# Interface mutations in a minibinder against Salinicola acireductone dioxygenase

Target, acireductone dioxygenase from Salinicola: MSFLHVYHEADGDQPLLSTHDAYRIALEMSSIEIYFDRRELTELPVGIDTQQLMVLNNETAIDIQRLSGRQYCDLRGMSPQYPGLELRRELLCTESSNDEETWHLFLRGQAIFYFHLNYRVYVVGCDRGDLISVPAGLPHWLDIGPEPDFLLLALSNTRSPNLIATASDIALRFPRFERLVDNVAA

Starting minibinder: MKVKRFELKDGSIGTYSKEEERLTVRRPNGEVFHFTNLGDMSDELLSMMLNTFSPVVKIYDEEV

Predicted starting complex, target first:
Amino acid sequence: MSFLHVYHEADGDQPLLSTHDAYRIALEMSSIEIYFDRRELTELPVGIDTQQLMVLNNETAIDIQRLSGRQYCDLRGMSPQYPGLELRRELLCTESSNDEETWHLFLRGQAIFYFHLNYRVYVVGCDRGDLISVPAGLPHWLDIGPEPDFLLLALSNTRSPNLIATASDIALRFPRFERLVDNVAA
Amino acid sequence: MKVKRFELKDGSIGTYSKEEERLTVRRPNGEVFHFTNLGDMSDELLSMMLNTFSPVVKIYDEEV
């Protein structure tokens, strides 16, 4: 389930605002120039492979490329069997910024985006069907959880967007995936 | 480098590189779509993706 928690940057214990309403999430994110929308996706057949999943979602991918103005659509995924998951999670949980705007559509699974601006941290839980933008230059990080199992389309204007760490350790002071997402088996 | 070309009924050209794991679609109106990290794709699956734009009418291999 999609969610938004907004914290003051000095207080990761008590959110200033919390909502699970997709419409409210989109409005709050729009106020900071982040696109958020929940899209209806075709139901996934059991055991579908990655290539077949891309074919099934191709029309949606094209629509989002036109909407976002991004020419590249990269199919990204992670499963619990991948080696080095803990190191990868810690690298993603490092406050960074992109040199270009990127968009992300979740096809399966979930992850949490954290955006740091205006003395606040906006914590956005995304799952299947959620579309979210990441503005160029905006400090952010991503928590994929302890047992990541997701698939998404990443959209950009270059093949390899450049991610630059801010050198801040702010991510250590905010709730992690395990506290924000109930780990009941899906 | 070997690529596979797809000519579509509307004049669009699809180019698939297995080495780069990439399908690029160039439409007559100037639009360009890149799909990356696709892995190994069969002609059938690529044609299904391309049919979203326009029916595939010709497929051939090319050295570039």

All structures and binding effects were predicted computationally, and none was measured experimentally.

## The pairing strand and its neighbours

The first variant carried H34Y in the binder's fourth strand, where His34 paired with the backbone of target Gln71 and Cys73 and lay against target Gln71 and Tyr72. Its predicted binding surpassed that of the starting design, and H34Y was retained. Tyr34 kept these contacts, while neighbouring Phe35 newly reached target Gln65 and Cys73. The larger ring may have seated the strand more snugly.

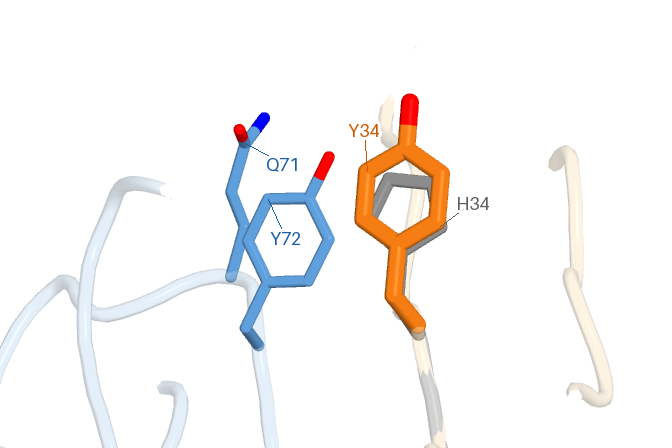
H34Y beside target Gln71 and Tyr72, with the old side chain in gray, the new one in orange and target residues in blue. Dashes in these pictures mark polar contacts in a single prediction; the description keeps to bonds found in a majority of the models.

N37L and T52K were introduced together. Binder Asn37, in the loop after the strand, had hydrogen-bonded to the backbone of target Leu75, while Thr52, in the binder's helix, had bonded to target Asn58 and touched Glu59 and Ile62. Affinity was estimated to be far lower than that of the best design so far, and both mutations were dropped. No reliable complex was obtained. Losing either short polar side chain could have been responsible.

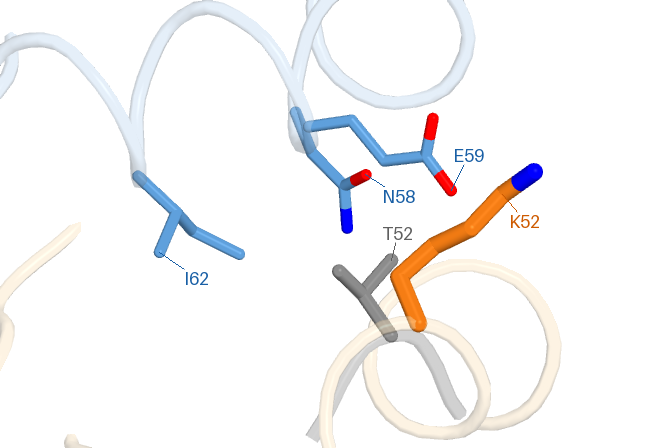
T52K with target Asn58, Glu59 and Ile62.

Y34E replaced the binder ring resting on target Gln71 and Tyr72. Put simply, the binder was predicted to hold the target much less tightly, so Tyr34 stayed. The variant's placement was uncertain. Glutamate has the same backbone groups, which suggested that strand pairing also needed the packing of a ring here.

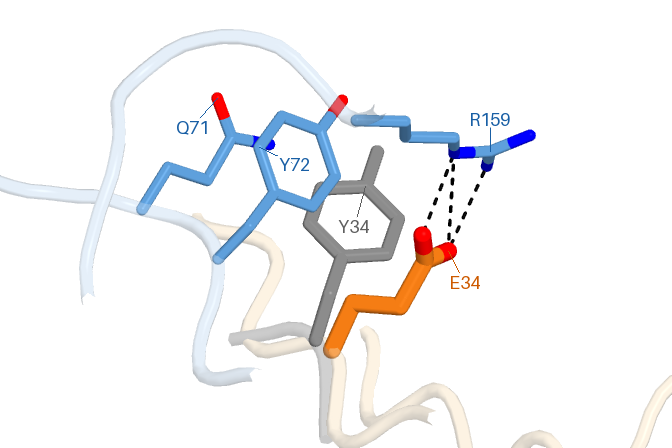
Y34E with target Gln71, Tyr72 and Arg159.

Next came F33E, at a binder residue that lay against target Gln65 and Arg66. It severely hurt predicted binding and was discarded. No dependable binding mode emerged. Despite the nearby arginine, a carboxylate may have been too costly to shield from water against the target helix.

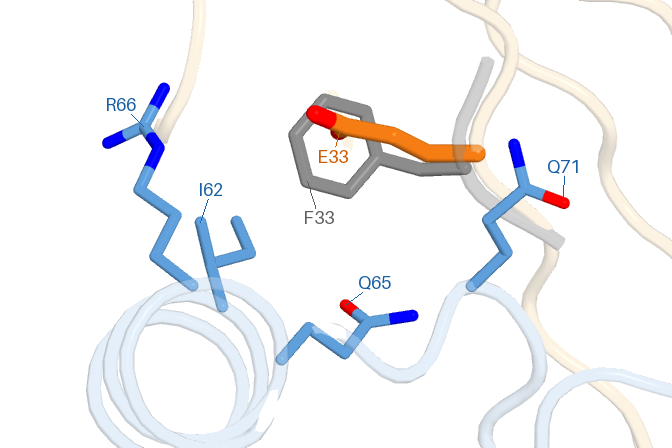
F33E, overlaid on the earlier design's pose, with target Ile62, Gln65, Arg66 and Gln71.

T36R altered binder Thr36, which paired with the backbone of target Cys73 and Leu75 and hydrogen-bonded to target Asp74. Following this mutation, modelled binding was far weaker, and threonine was kept. Arg36 preserved the pairing, formed a salt bridge with target Asp74 and reached target Tyr72 and Arg159, so the contacts did not explain the loss. A compact, β-branched residue may have supported the strand better.

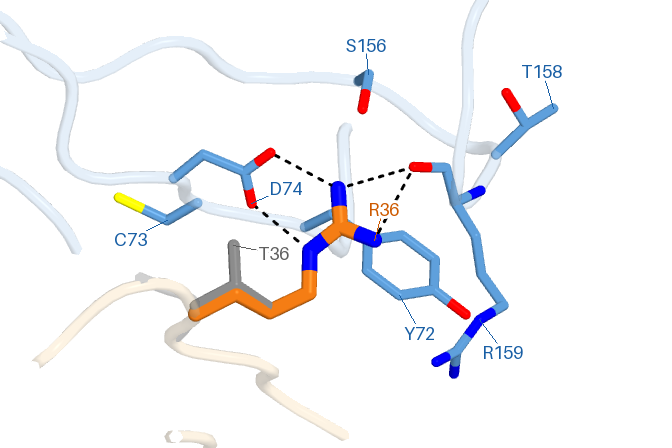
T36R with target Tyr72, Cys73, Asp74 and Arg159.

## The loop and the aromatic contacts

N37T, L38P and M48F were combined. Binder Asn37 had hydrogen-bonded to target Leu75, the Leu38 backbone had bonded to target Gln51, and Met48 had touched target Val55. Predicted binding trailed that of the best design so far by a wide margin, and none was retained. Pro38 kept its bond and Phe48 still met target Val55, but Thr37 had no stable contact, and binder Thr36 lost its bonds to target Asp74 and Leu75. A reshaped loop may have frayed the strand pairing, although no single mutation could be blamed.

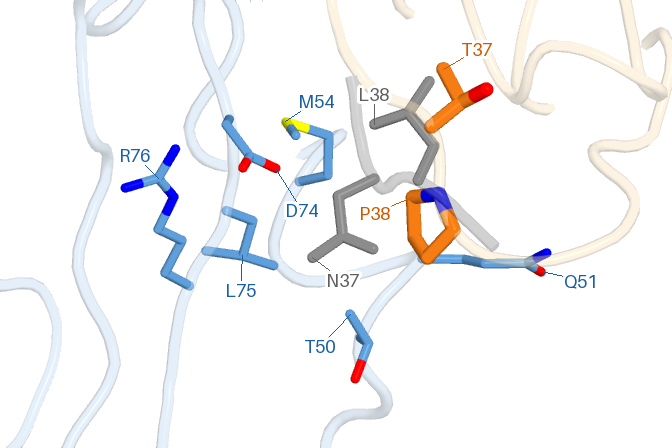
L38P and N37T with target Thr50, Gln51, Asp74 and Leu75.

F53Y added a hydroxyl to a ring in the binder's helix that contacted target Ile62. Affinity was estimated to be lower than that of the best design so far, and Phe53 remained. Tyr53 gained a hydrogen bond to target Gln65, but binder Phe33 parted from target Arg66, and binder Phe35 from target Ile62. The new bond apparently did not repay the disturbed packing.

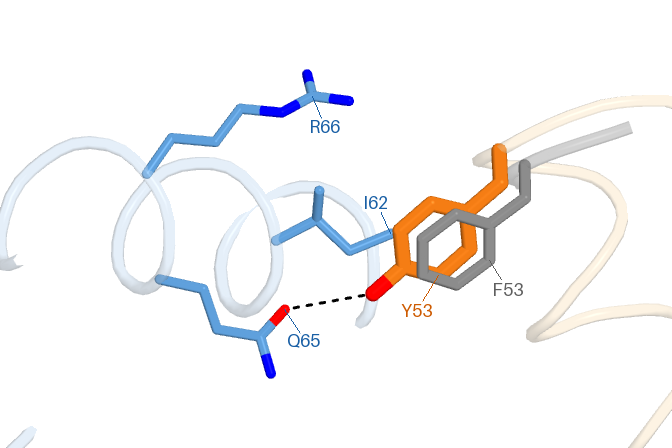
F53Y with target Ile62, Gln65 and Arg66.

G39Q replaced a binder loop glycine that only grazed target Gln51. In short, the binder was expected to attach far less tightly, and the mutation was dropped. The backbone hydrogen bond to target Gln51 moved from binder Leu38 to Gln39. The loop may have relied on a conformation more accessible to glycine.

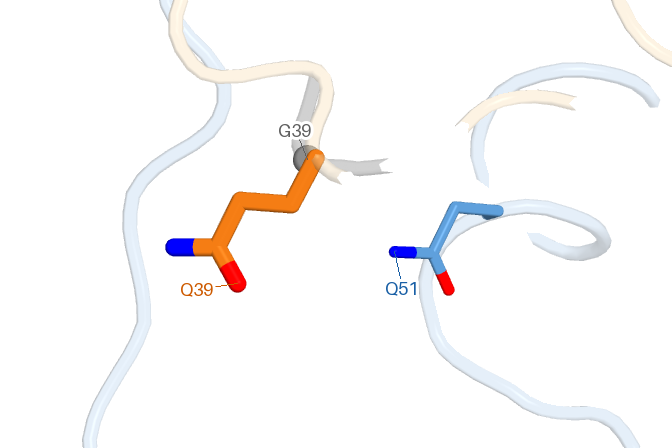
G39Q with target Gln51.

F33T returned to the binder ring lying against target Gln65 and Arg66. It left predicted binding about the same and was not adopted. Thr33 still touched target Gln65, though binder Phe35 lost contact with target Ile62 and Gln65. The ring thus seemed dispensable, pointing to charge as the likelier problem in F33E.

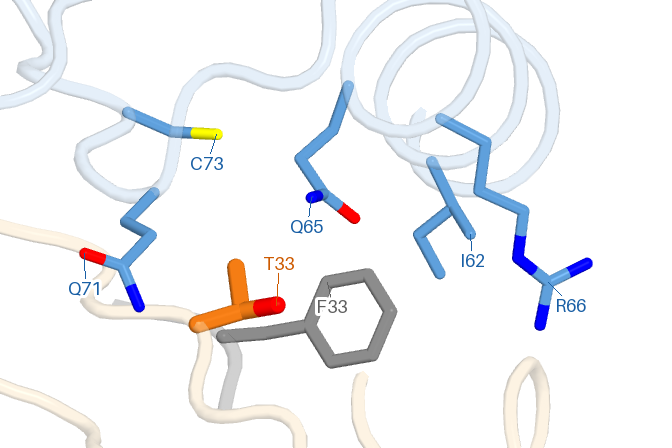
F33T with target Ile62, Gln65 and Arg66.

## The helix and the charged periphery

M49Y changed a binder helix residue nestled among target Met54, Val55 and Asn58. With this mutation, the binder was predicted to bind much more weakly, so Met49 stayed. The complex could not be modelled with confidence. A rigid ring probably fitted poorly in a space that flexible methionine could fill.

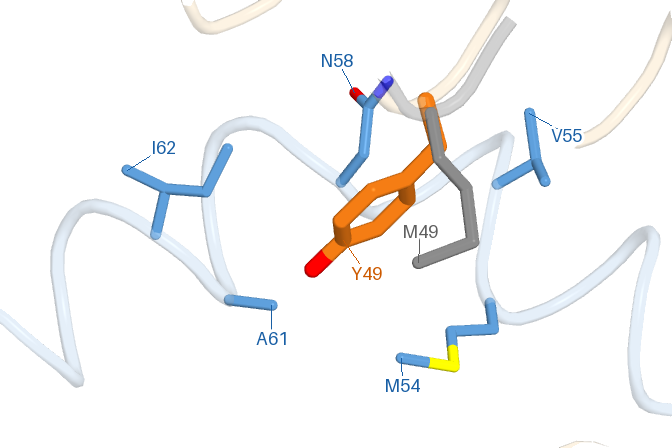
M49Y with target Met54, Val55 and Asn58.

The next variant carried K18N, R22E and T52N. Binder Lys18 had no persistent target contact, Arg22 sat near the like-charged target Arg159, and Thr52 bonded to target Asn58 while touching target Glu59 and Ile62. Computed binding exceeded that of the best design so far, and all three were carried forward. Glu22 formed a salt bridge with target Arg159, Asn52 kept the bond to target Asn58, and Asn18 remained uninvolved. Turning repulsion into attraction was a plausible cause, but R22E was not tested alone.

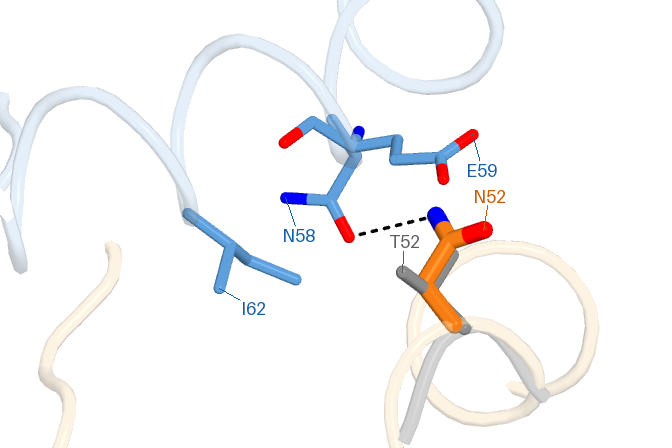
T52N with target Asn58, Glu59 and Ile62.

L50A shortened a binder helix residue that made no lasting contact with the target. The variant's estimated affinity was higher than that of the best design so far, and L50A was kept. Ala50 made no contact either, while binder Leu45 newly touched target Gln51. The contacts gave no clear explanation, though the helix may have settled differently.

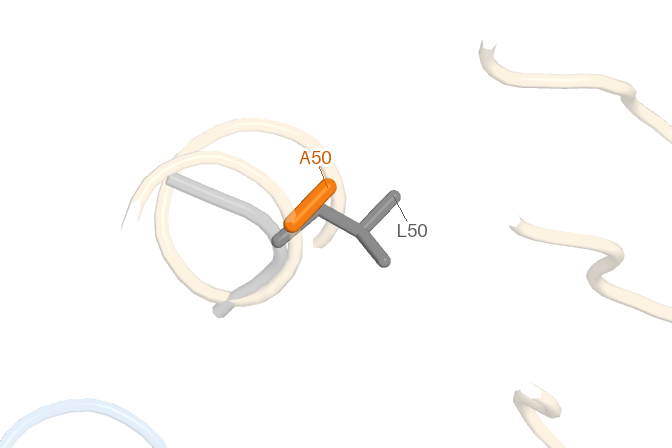
L50A, with no target residue close enough to be drawn.

V32S and M49S replaced binder Val32, which only brushed target Gln71, and binder Met49, which lay among target Met54, Val55 and Asn58. Simply stated, the pair gave a far looser predicted hold and was discarded. Ser32 stayed marginal, Ser49 traded its packing for a hydrogen bond to target Asn58, and binder Phe35 lost contact with target Ile62 and Gln65. Alongside M49Y, this suggested that position 49 needed flexible hydrophobic bulk, although V32S could have contributed.

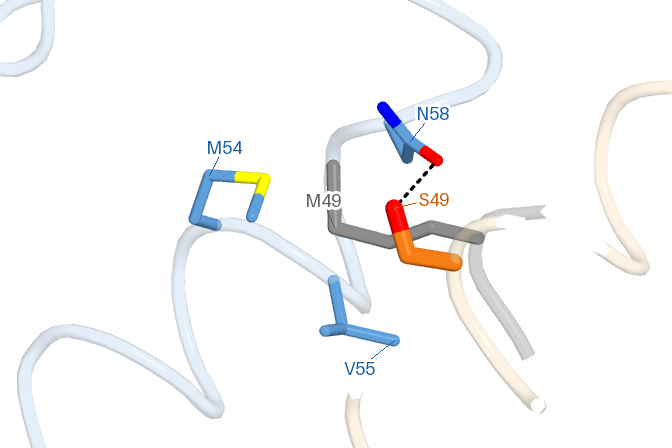
M49S with target Met54, Val55 and Asn58.

## The sheet and flanking contacts

E22K, L38Y and F53I were examined together. Binder Glu22 had formed the salt bridge with target Arg159, the Leu38 backbone had bonded to target Gln51, and Phe53 had rested on target Ile62. The combination greatly impaired predicted binding and was rejected. No trustworthy arrangement was found, so renewed charge repulsion, crowding at the loop and poorer helix packing all remained possible causes.

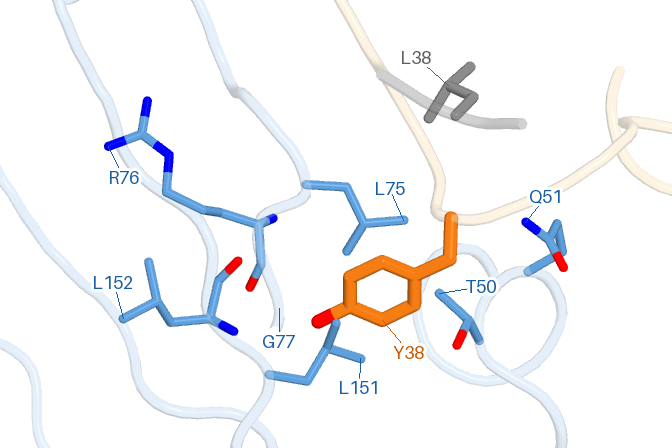
L38Y, overlaid on the earlier design's pose, with target Thr50, Gln51, Leu75 and Arg76.

R27M and F35Y changed binder Arg27, close to the like-charged target Arg66, and binder Phe35, which contacted target Met54, Ile62, Gln65 and Cys73. After these mutations, predicted binding was stronger, and both were retained. Met27 only skimmed target Arg66. Tyr35 kept its packing except with target Ile62, and hydrogen-bonded to target Gln65. Relief of repulsion, the new bond or both may have helped.

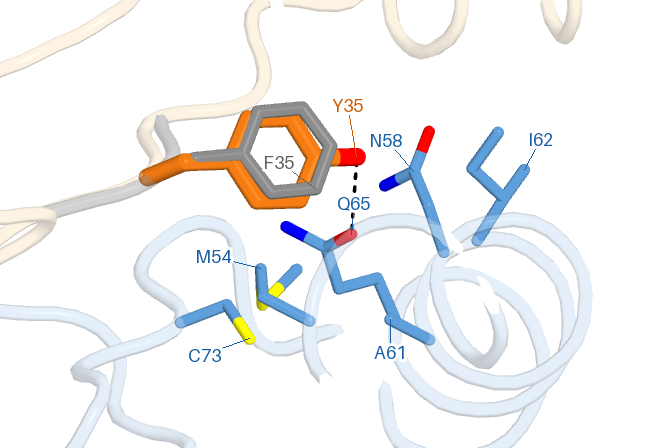
F35Y with target Met54, Ile62, Gln65 and Cys73.

## The whole interface

The best design overall carried K18N, R22E, R27M, H34Y, F35Y, L50A and T52N, and was predicted to bind far better than the starting design.

Final minibinder: MKVKRFELKDGSIGTYSNEEEELTVRMPNGEVFYYTNLGDMSDELLSMMANNFSPVVKIYDEEV

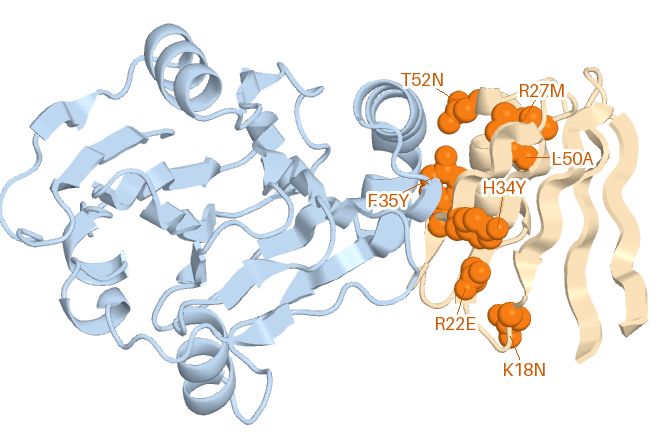
The final complex, with the target in pale blue, the binder in pale orange and side chains that differ from the start as orange spheres.

The predictions favored a binder strand paired with target Gln71, Cys73 and Leu75, bearing aromatic residues at positions 34 and 35 and threonine at 36, followed by a loop retaining Asn37, Leu38 and Gly39. In the binder's helix, they favored hydrophobic Leu45, Met48, Met49 and Phe53 against the target surface formed by Met54, Val55 and Ile62, with alanine at 50 and a short polar residue at 52 for target Asn58. Evidence from combined mutations also supported an acidic residue at 22, facing target Arg159, and a neutral one at 27, near target Arg66.

The predictions argued against glutamate at binder positions 33 and 34, arginine at 36, tyrosine at 49 or 53, and probably a small polar residue at 49. An added hydrogen bond or salt bridge was not by itself a sign of better predicted binding.